Scientist: The target is a HAD family hydrolase from a Solirubrobacterales bacterium: MRAVTYDFWNTLMWAEPGMMGELRRGQIELAAEGIGLELPPDAIEQGLLAIGELHSEAWMRGELFNPRDGADHFIASLGEGTAEKHADALTAALLLDSVQPDLNIAPEVEDTLEVLKENGIRTAIVCDVGLAPSTVLRRSLESAGLIGLFDAWAFSDEVGHYKPSPEIFRHALESIEVAPEHAVHVGDLRRTDVAGSRSFGMTAVRYTGLLEDDDHESAEADHVITSHSEILKILGLSA

The starting design is an 81-residue minibinder: MRRLPNGRYLVYVRPTGDADIERRNRLALSSVVQDFQEGQLPRVRDSSSVLDARGRLVGLEFASEDDAEALLRHVRIALRR

Modelled complex:
Amino acid sequence: MRAVTYDFWNTLMWAEPGMMGELRRGQIELAAEGIGLELPPDAIEQGLLAIGELHSEAWMRGELFNPRDGADHFIASLGEGTAEKHADALTAALLLDSVQPDLNIAPEVEDTLEVLKENGIRTAIVCDVGLAPSTVLRRSLESAGLIGLFDAWAFSDEVGHYKPSPEIFRHALESIEVAPEHAVHVGDLRRTDVAGSRSFGMTAVRYTGLLEDDDHESAEADHVITSHSEILKILGLSA
Amino acid sequence: MRRLPNGRYLVYVRPTGDADIERRNRLALSSVVQDFQEGQLPRVRDSSSVLDARGRLVGLEFASEDDAEALLRHVRIALRR
């Protein structure tokens, strides 16, 4: 094996429960106050839940719903007149342009990536983004000191495809010049990470250290790990 | 959490008489539900929203006790912040 690709959410990094939603709500509140826009009662909460539901439904069908689509939908829900005058400020708030979420690094990630790099193993991220755009996730990797440990990135809002589509895996592996039969994908979900990587000809590893997948209808990965350092054994490297 | 007569499980914001506490609990619930909608929590089968008269999210109903317990645990963590 010459490469390992990684999912982002609940594999490399994670957010405390509710933190991203609270952050997004607070940014919209600040933006509205700063431009003198009075929002209807409960409009922020109801609008955020609505775009989240649209995202979840589209993601499950393999249909793209990018963070910008969510921002556009939220602003449209406020009415065409007043909201259109303030679209730039509200969009910036919805996309978290001015804040950095306080994300946690999963255990053993940094040490494992350093060993992979020392052994000439190429690495890439393969991530379906939700309502926080790839720019926010890159800033989080940079703040965590992890960005220099990856050779390439495939974020769905940049590539235009969700897992399990082969296109997002192809983008990652072409960027690091490794054939699928020489690559491993590590992620937490059977439907996306496992199914997509295996169907693209990669070895699938399911990481369970942060989140246990509840999709019992999809096939299991080639390997299941609870700690990131277990990938080193799978690759025949020393821990 | 409450087991319903139809065998489903309800996680809900309890009426306390204190509007600030109820708002805090409701917003914590909706923030955690947004994690689920963004795929940051396991997808929960057979959940349905419980809305109040103003359309605000005040609870969720689940077929699975384990799923309801998972939501409640995450909401409790969010409230501690």

Where do they meet?

Colleague: Mainly along the binder's first helix, which lies against the target's Gly18 to Arg25 stretch and its Glu45 to Glu53 helix. The following binder loop reaches target Trp9 and Leu211, and the second helix covers target Pro17. Every structure and outcome here is computed, not measured.

Scientist: Does binding get worse or better with Arg56→Gln in the binder?

Colleague: Most likely neither. Arginine at this loop position rests against target Asp42 without a salt bridge, so there is apparently little to lose. Glutamine keeps the contact and adds a hydrogen bond, while binder Pro42 and Arg54 lose contacts. The starting design remains the incumbent, our best so far.

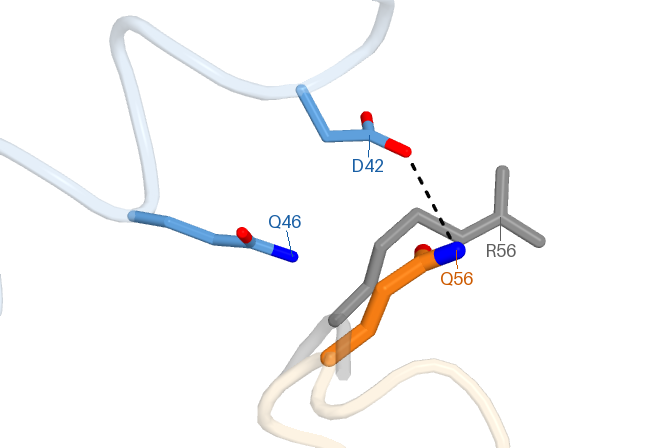
Arg56→Gln near target Asp42 and Gln46, with the old side chain gray, the new one orange and target residues blue. Each close-up shows one of several predicted models, with close polar atoms joined by dashes; a bond that most other predictions lack is treated as absent in the text.

Scientist: Tell me whether Val33→Leu + Gln40→Phe + Arg56→Tyr affects binding.

Colleague: It doesn't appear to in the prediction. Leu33, in the first helix, still meets target Leu49, and Tyr56 still meets Asp42. In the loop, Phe40 keeps glutamine's contacts with target Trp9 and Asn10 and adds Met20, but binder Arg54 loses its salt bridge and hydrogen bond. The incumbent stays.

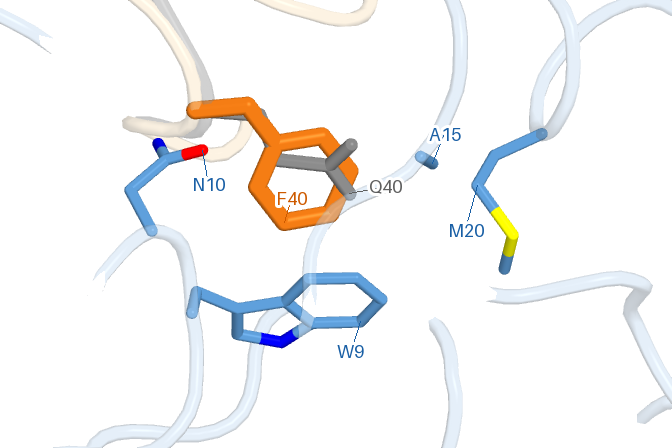
Gln40→Phe beside target Trp9, Asn10, Ala15 and Met20.

Scientist: Does Asp35→Glu + Arg43→Lys + Ile77→Val weaken or strengthen the grip?

Colleague: It is predicted to weaken it greatly, leaving no reliable bound arrangement. In the incumbent, first-helix Asp35 hydrogen-bonds to the backbone of target Gly18, loop Arg43 grazes Asp214, and second-helix Ile77 rests on Pro17. Glutamate's extra length might spoil that hydrogen bond, but this candidate can't separate the mutations.

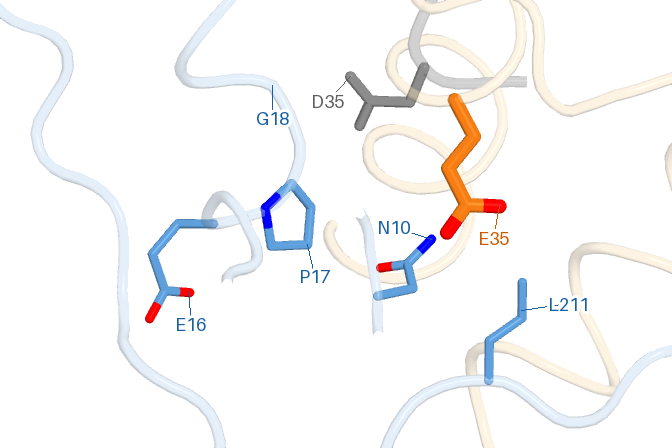
Asp35→Glu with target Asn10, Glu16, Pro17, Gly18 and Leu211.

Scientist: What is the expected outcome of Leu27→Val + Gly39→Glu + Gly55→Ala?

Colleague: Likely comparable to the incumbent. The shorter Val27 nearly loses the first helix's packing on target Arg25, and Ala55, like glycine, only brushes Gln46. Loop Gly39 merely skims target Asn10, whereas glutamate reaches Trp9, as binder Gln40 lets go of both. Binder Gln34 and Asp35 gain contacts and Arg26 loses a salt bridge, so the changes may cancel.

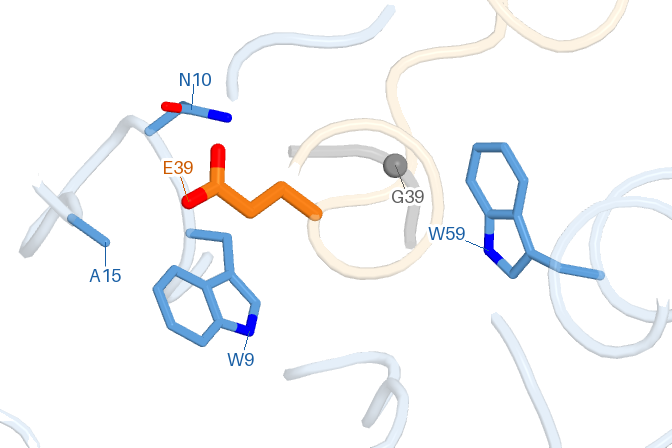
Gly39→Glu with target Trp9, Asn10, Ala15 and Trp59.

Scientist: Is Leu57→Lys likely to strengthen binding?

Colleague: No, it is predicted to be neutral. Both residues lean from their loop onto target Leu49, and lysine's hydrocarbon stem can presumably stand in for leucine. Binder Arg26 also gains packing on target Glu45, while Arg54 loses a hydrogen bond.

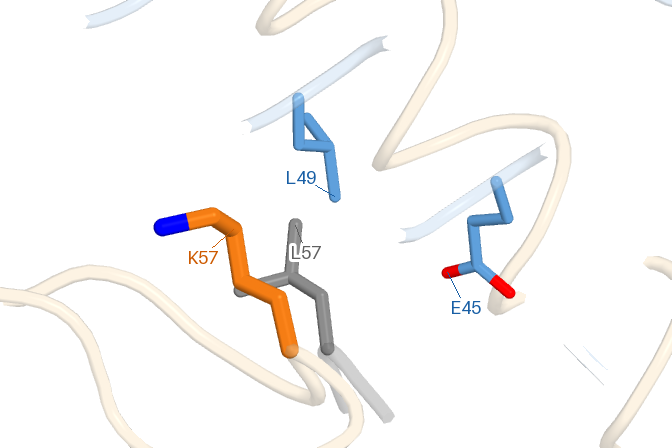
Leu57→Lys near target Glu45 and Leu49.

Scientist: Is binding worse or better with Asp35→Trp?

Colleague: Far worse, by the prediction. Aspartate's hydrogen bond to target Gly18 gives way to a bulky ring, and the binder has no dependable placement. Together with the glutamate candidate, this suggests that the position needs a short hydrogen-bond acceptor close to the target backbone.

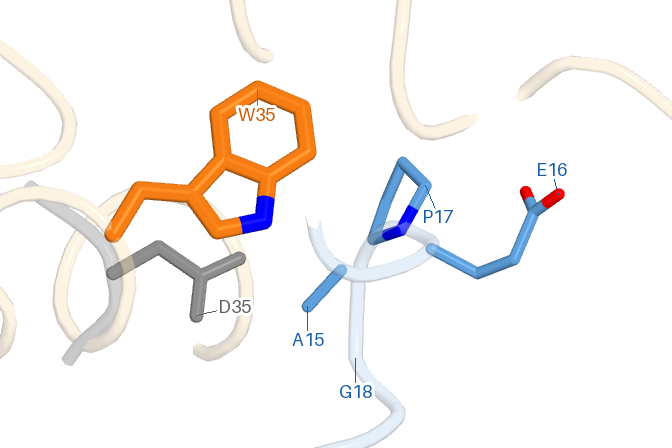
Asp35→Trp beside target Ala15, Glu16, Pro17 and Gly18.

Scientist: Does Ile77→Val affect binding on its own?

Colleague: The prediction suggests not. Valine is a carbon smaller but still covers target Pro17. That shifts suspicion for the earlier collapse toward Asp35→Glu or Arg43→Lys. We still have the starting design as incumbent.

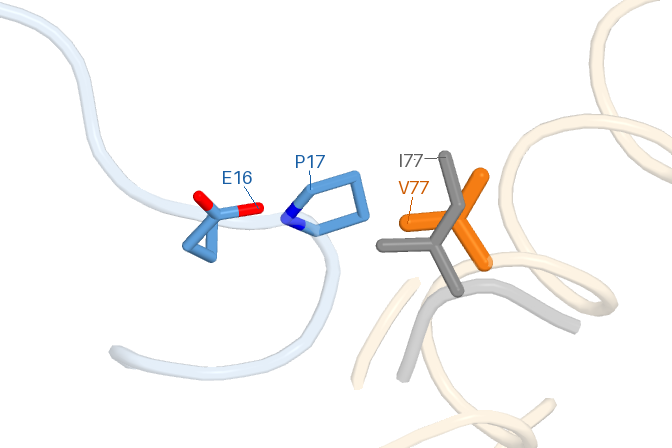
Ile77→Val next to target Glu16 and Pro17.

Scientist: What does Leu27→Phe + Pro42→Ala + Ala78→Pro do to the grip?

Colleague: It is expected to weaken it severely, with no trustworthy complex emerging. Beforehand, Leu27 lies on target Arg25, loop Pro42 lies on Leu211, and Ala78 skims Pro17 and Gly18. Proline could disrupt the second helix, phenylalanine could crowd Arg25, or alanine could loosen the loop. None is isolated here.

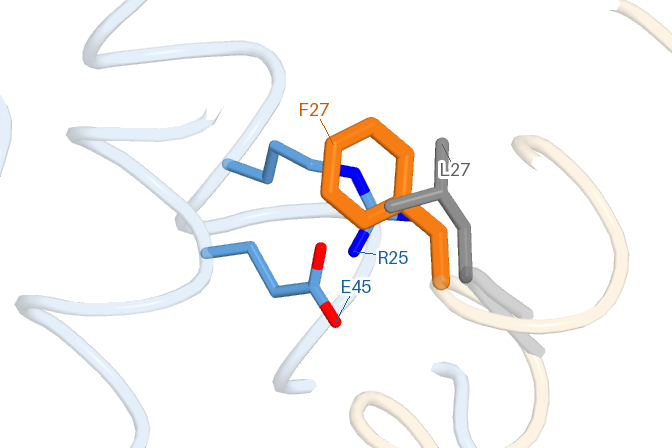
Leu27→Phe near target Arg25 and Glu45, with the variant laid onto the earlier design's pose.

Scientist: How is Ala70→Arg expected to compare with the incumbent?

Colleague: Likely improved, and it becomes the new incumbent. The contacts don't explain why: neither residue steadily touches the target from this second-helix position. Binder Arg26 gains packing on target Glu45, but that also happens in the neutral Leu57→Lys candidate.

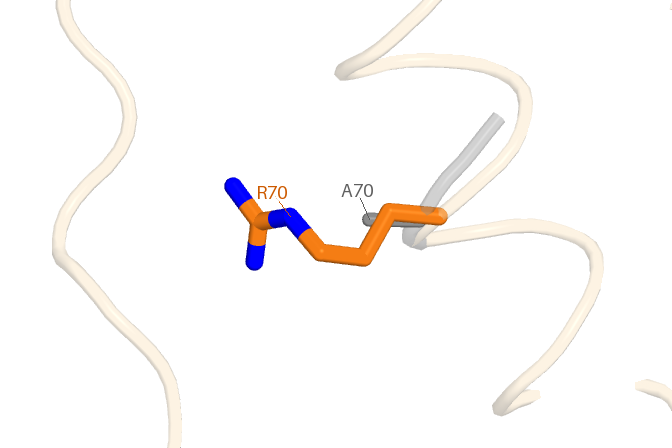
Ala70→Arg, with no target residue close enough to be drawn.

Scientist: Is Ser31→Pro likely to strengthen binding?

Colleague: No, the predicted binding is much weaker, and the binder finds no convincing position. Serine sits against target Gly18 from within the first helix. Proline lacks the backbone NH that helical hydrogen bonding needs, so it probably distorts the main binding helix.

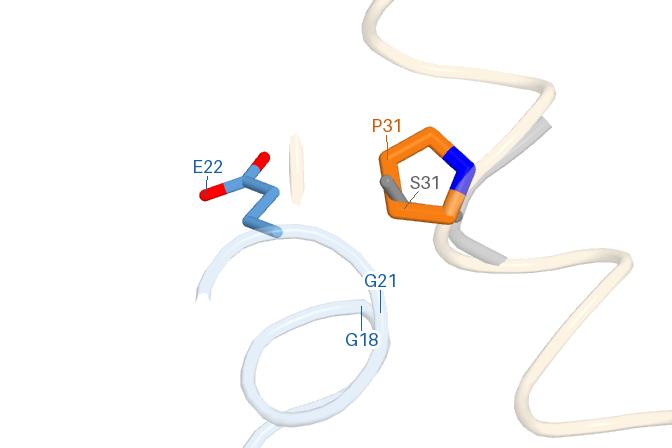
Ser31→Pro with target Gly18, Gly21 and Glu22.

Scientist: Does Gln34→Ile + Ala78→Lys + Arg81→Lys make binding worse or better?

Colleague: Worse, the prediction says, so the incumbent stays. First-helix Ile34 extends glutamine's contact with target Leu48 to Gly21 and Leu49. Lys78 packs on Pro17 and Gly18 and pairs with Glu22, beyond alanine's reach. But terminal Lys81 only grazes Glu16, giving up arginine's hydrogen bond to Pro17, packing on Met19 and salt bridge with Glu22. Binder Leu27 also leaves target Arg25. The losses may outweigh the gains, though no single mutation can be blamed.

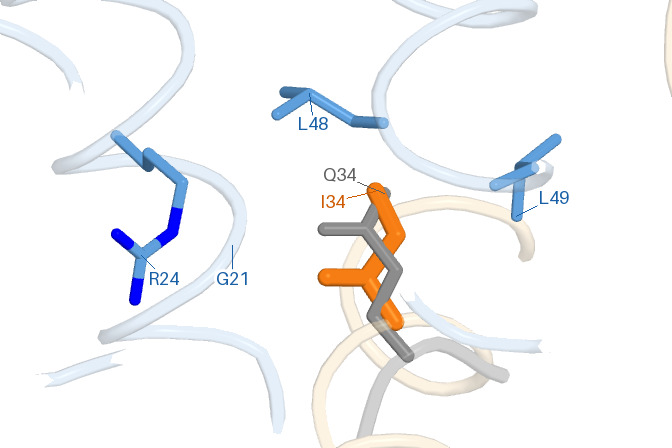
Gln34→Ile among target Gly21, Arg24, Leu48 and Leu49.

Scientist: Tell me whether Gly39→Phe affects binding.

Colleague: It seems to: predicted binding improves, and this is now the incumbent. Where glycine only skims target Asn10, the ring settles against Trp9, Ala15 and Met20, while binder Gln40 releases Trp9 and Asn10. Binder Gln34 and Asp35 gain contacts, as they do in the neutral Glu39 candidate. The likelier explanation is therefore the ring, which covers a hydrophobic patch that glutamate only partly reaches.

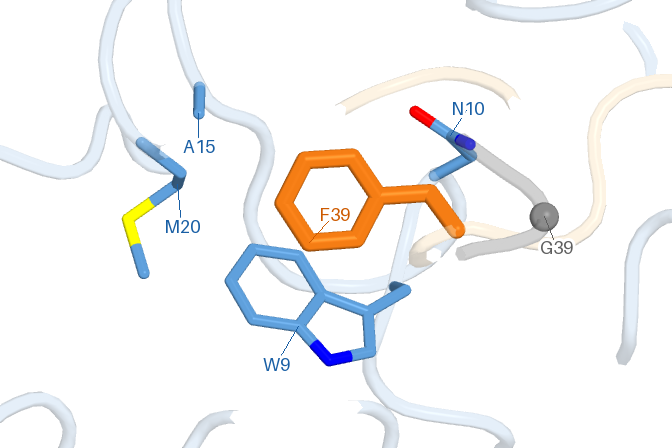
Gly39→Phe with target Trp9, Asn10, Ala15 and Met20.

Scientist: Does Leu41→Met weaken or strengthen the grip?

Colleague: Neither, the modelled grip is essentially unchanged. Both hydrophobic side chains meet target Leu211 from the loop, and binder Gln34 slips off target Gly21 at no evident cost. We keep leucine.

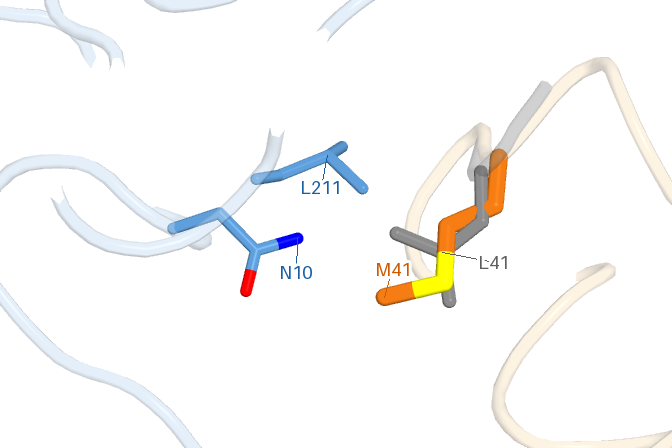
Leu41→Met near target Asn10 and Leu211.

Scientist: What outcome is expected for Ser31→Gln?

Colleague: Likely comparable to the incumbent. Serine touches target Gly18 and Gly21 and hydrogen-bonds to Arg25. The longer glutamine keeps Gly21 and bonds to Glu22 instead. With small gains and losses elsewhere, it looks like an even trade.

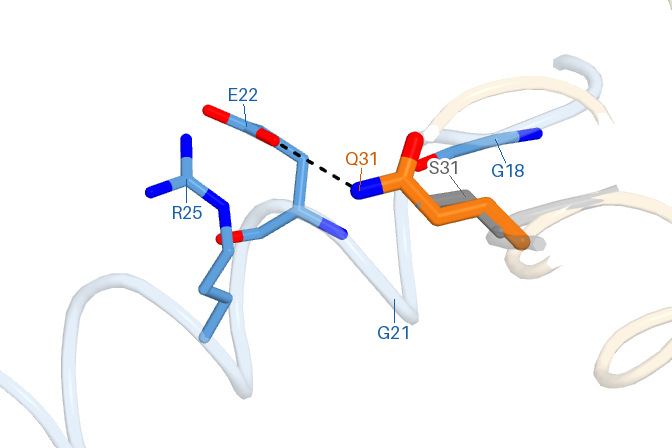
Ser31→Gln with target Gly18, Gly21, Glu22 and Arg25.

Scientist: Is Ser31→His likely to strengthen binding?

Colleague: No, again predicted neutral, so serine stays. Histidine lies on target Gly18, Gly21 and Glu22, without the Arg25 hydrogen bond. That bond seems dispensable, and the tolerance for larger residues suggests that proline's problem is its backbone geometry.

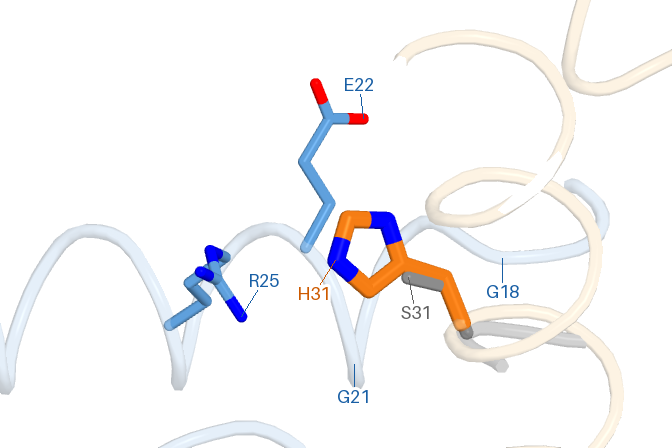
Ser31→His with target Gly18, Gly21, Glu22 and Arg25.

Scientist: Is binding worse or better with Val44→Met + His74→Asp + Ala78→Phe?

Colleague: Better, according to the prediction, and all three are carried forward. Loop position 44 has no stable target contact either way. In the second helix, Asp74 retains histidine's contact with target Pro17, while Phe78 lies on Gly18 and Glu22, where alanine only brushes Pro17. Binder Phe39 also gains a backbone hydrogen bond to target Asn10, and Gln40 replaces Leu41 on Leu211. A flat ring suits the exposed backbone at a glycine, but the credit belongs to the set.

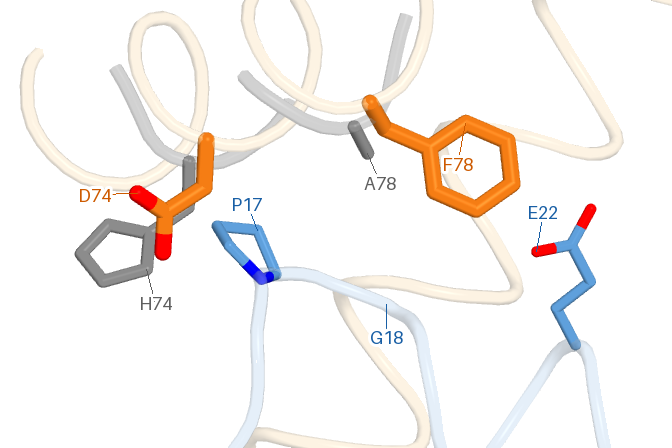
Ala78→Phe and His74→Asp near target Pro17, Gly18 and Glu22.

Scientist: Which design is best overall?

Colleague: That last candidate, predicted to bind far better than the start, with a confidently modelled interface. It carries Gly39→Phe + Val44→Met + Ala70→Arg + His74→Asp + Ala78→Phe. Here Arg70 does form a salt bridge with target Asp214, which may hint at why it helps.

Its sequence is: MRRLPNGRYLVYVRPTGDADIERRNRLALSSVVQDFQEFQLPRMRDSSSVLDARGRLVGLEFASEDDAERLLRDVRIFLRR

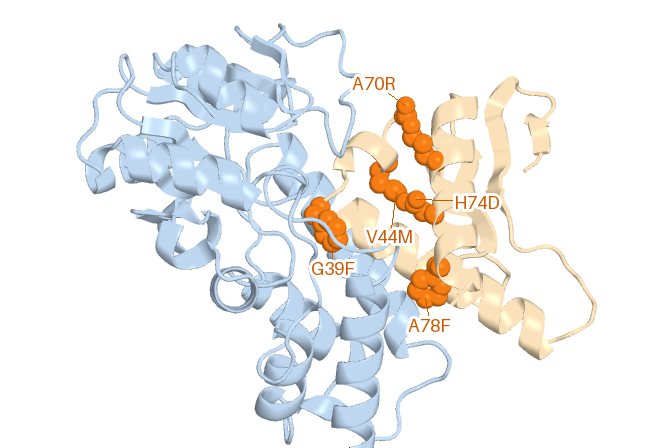
The whole final complex, with the target pale blue, the binder pale orange and side chains that differ from the start as orange spheres.

Scientist: So what does this target want from a binder?

Colleague: The predictions favor an unbroken first helix with short, acidic Asp35 hydrogen-bonded to the target backbone from Gly18 to Gly21. Around it, binder Val33 and Gln34 cover target Leu48 and Leu49, Glu38 pairs with target Arg24, and Arg26 pairs with Asp42 and Glu45, although these are mostly untested individually.

They also favor an aromatic ring at binder position 39, against target Trp9, Ala15 and Met20, and arginine at 70. Position 77 takes a branched hydrophobic residue over Pro17, and phenylalanine at 78 is favored in company with Met44 and Asp74. Positions 31, 41, 56 and 57 have some latitude.

They argue against bulk at 35 and proline at 31. Glutamate at 35, proline at 78 and lysine at 81 deserve caution, though each fares badly only alongside other mutations.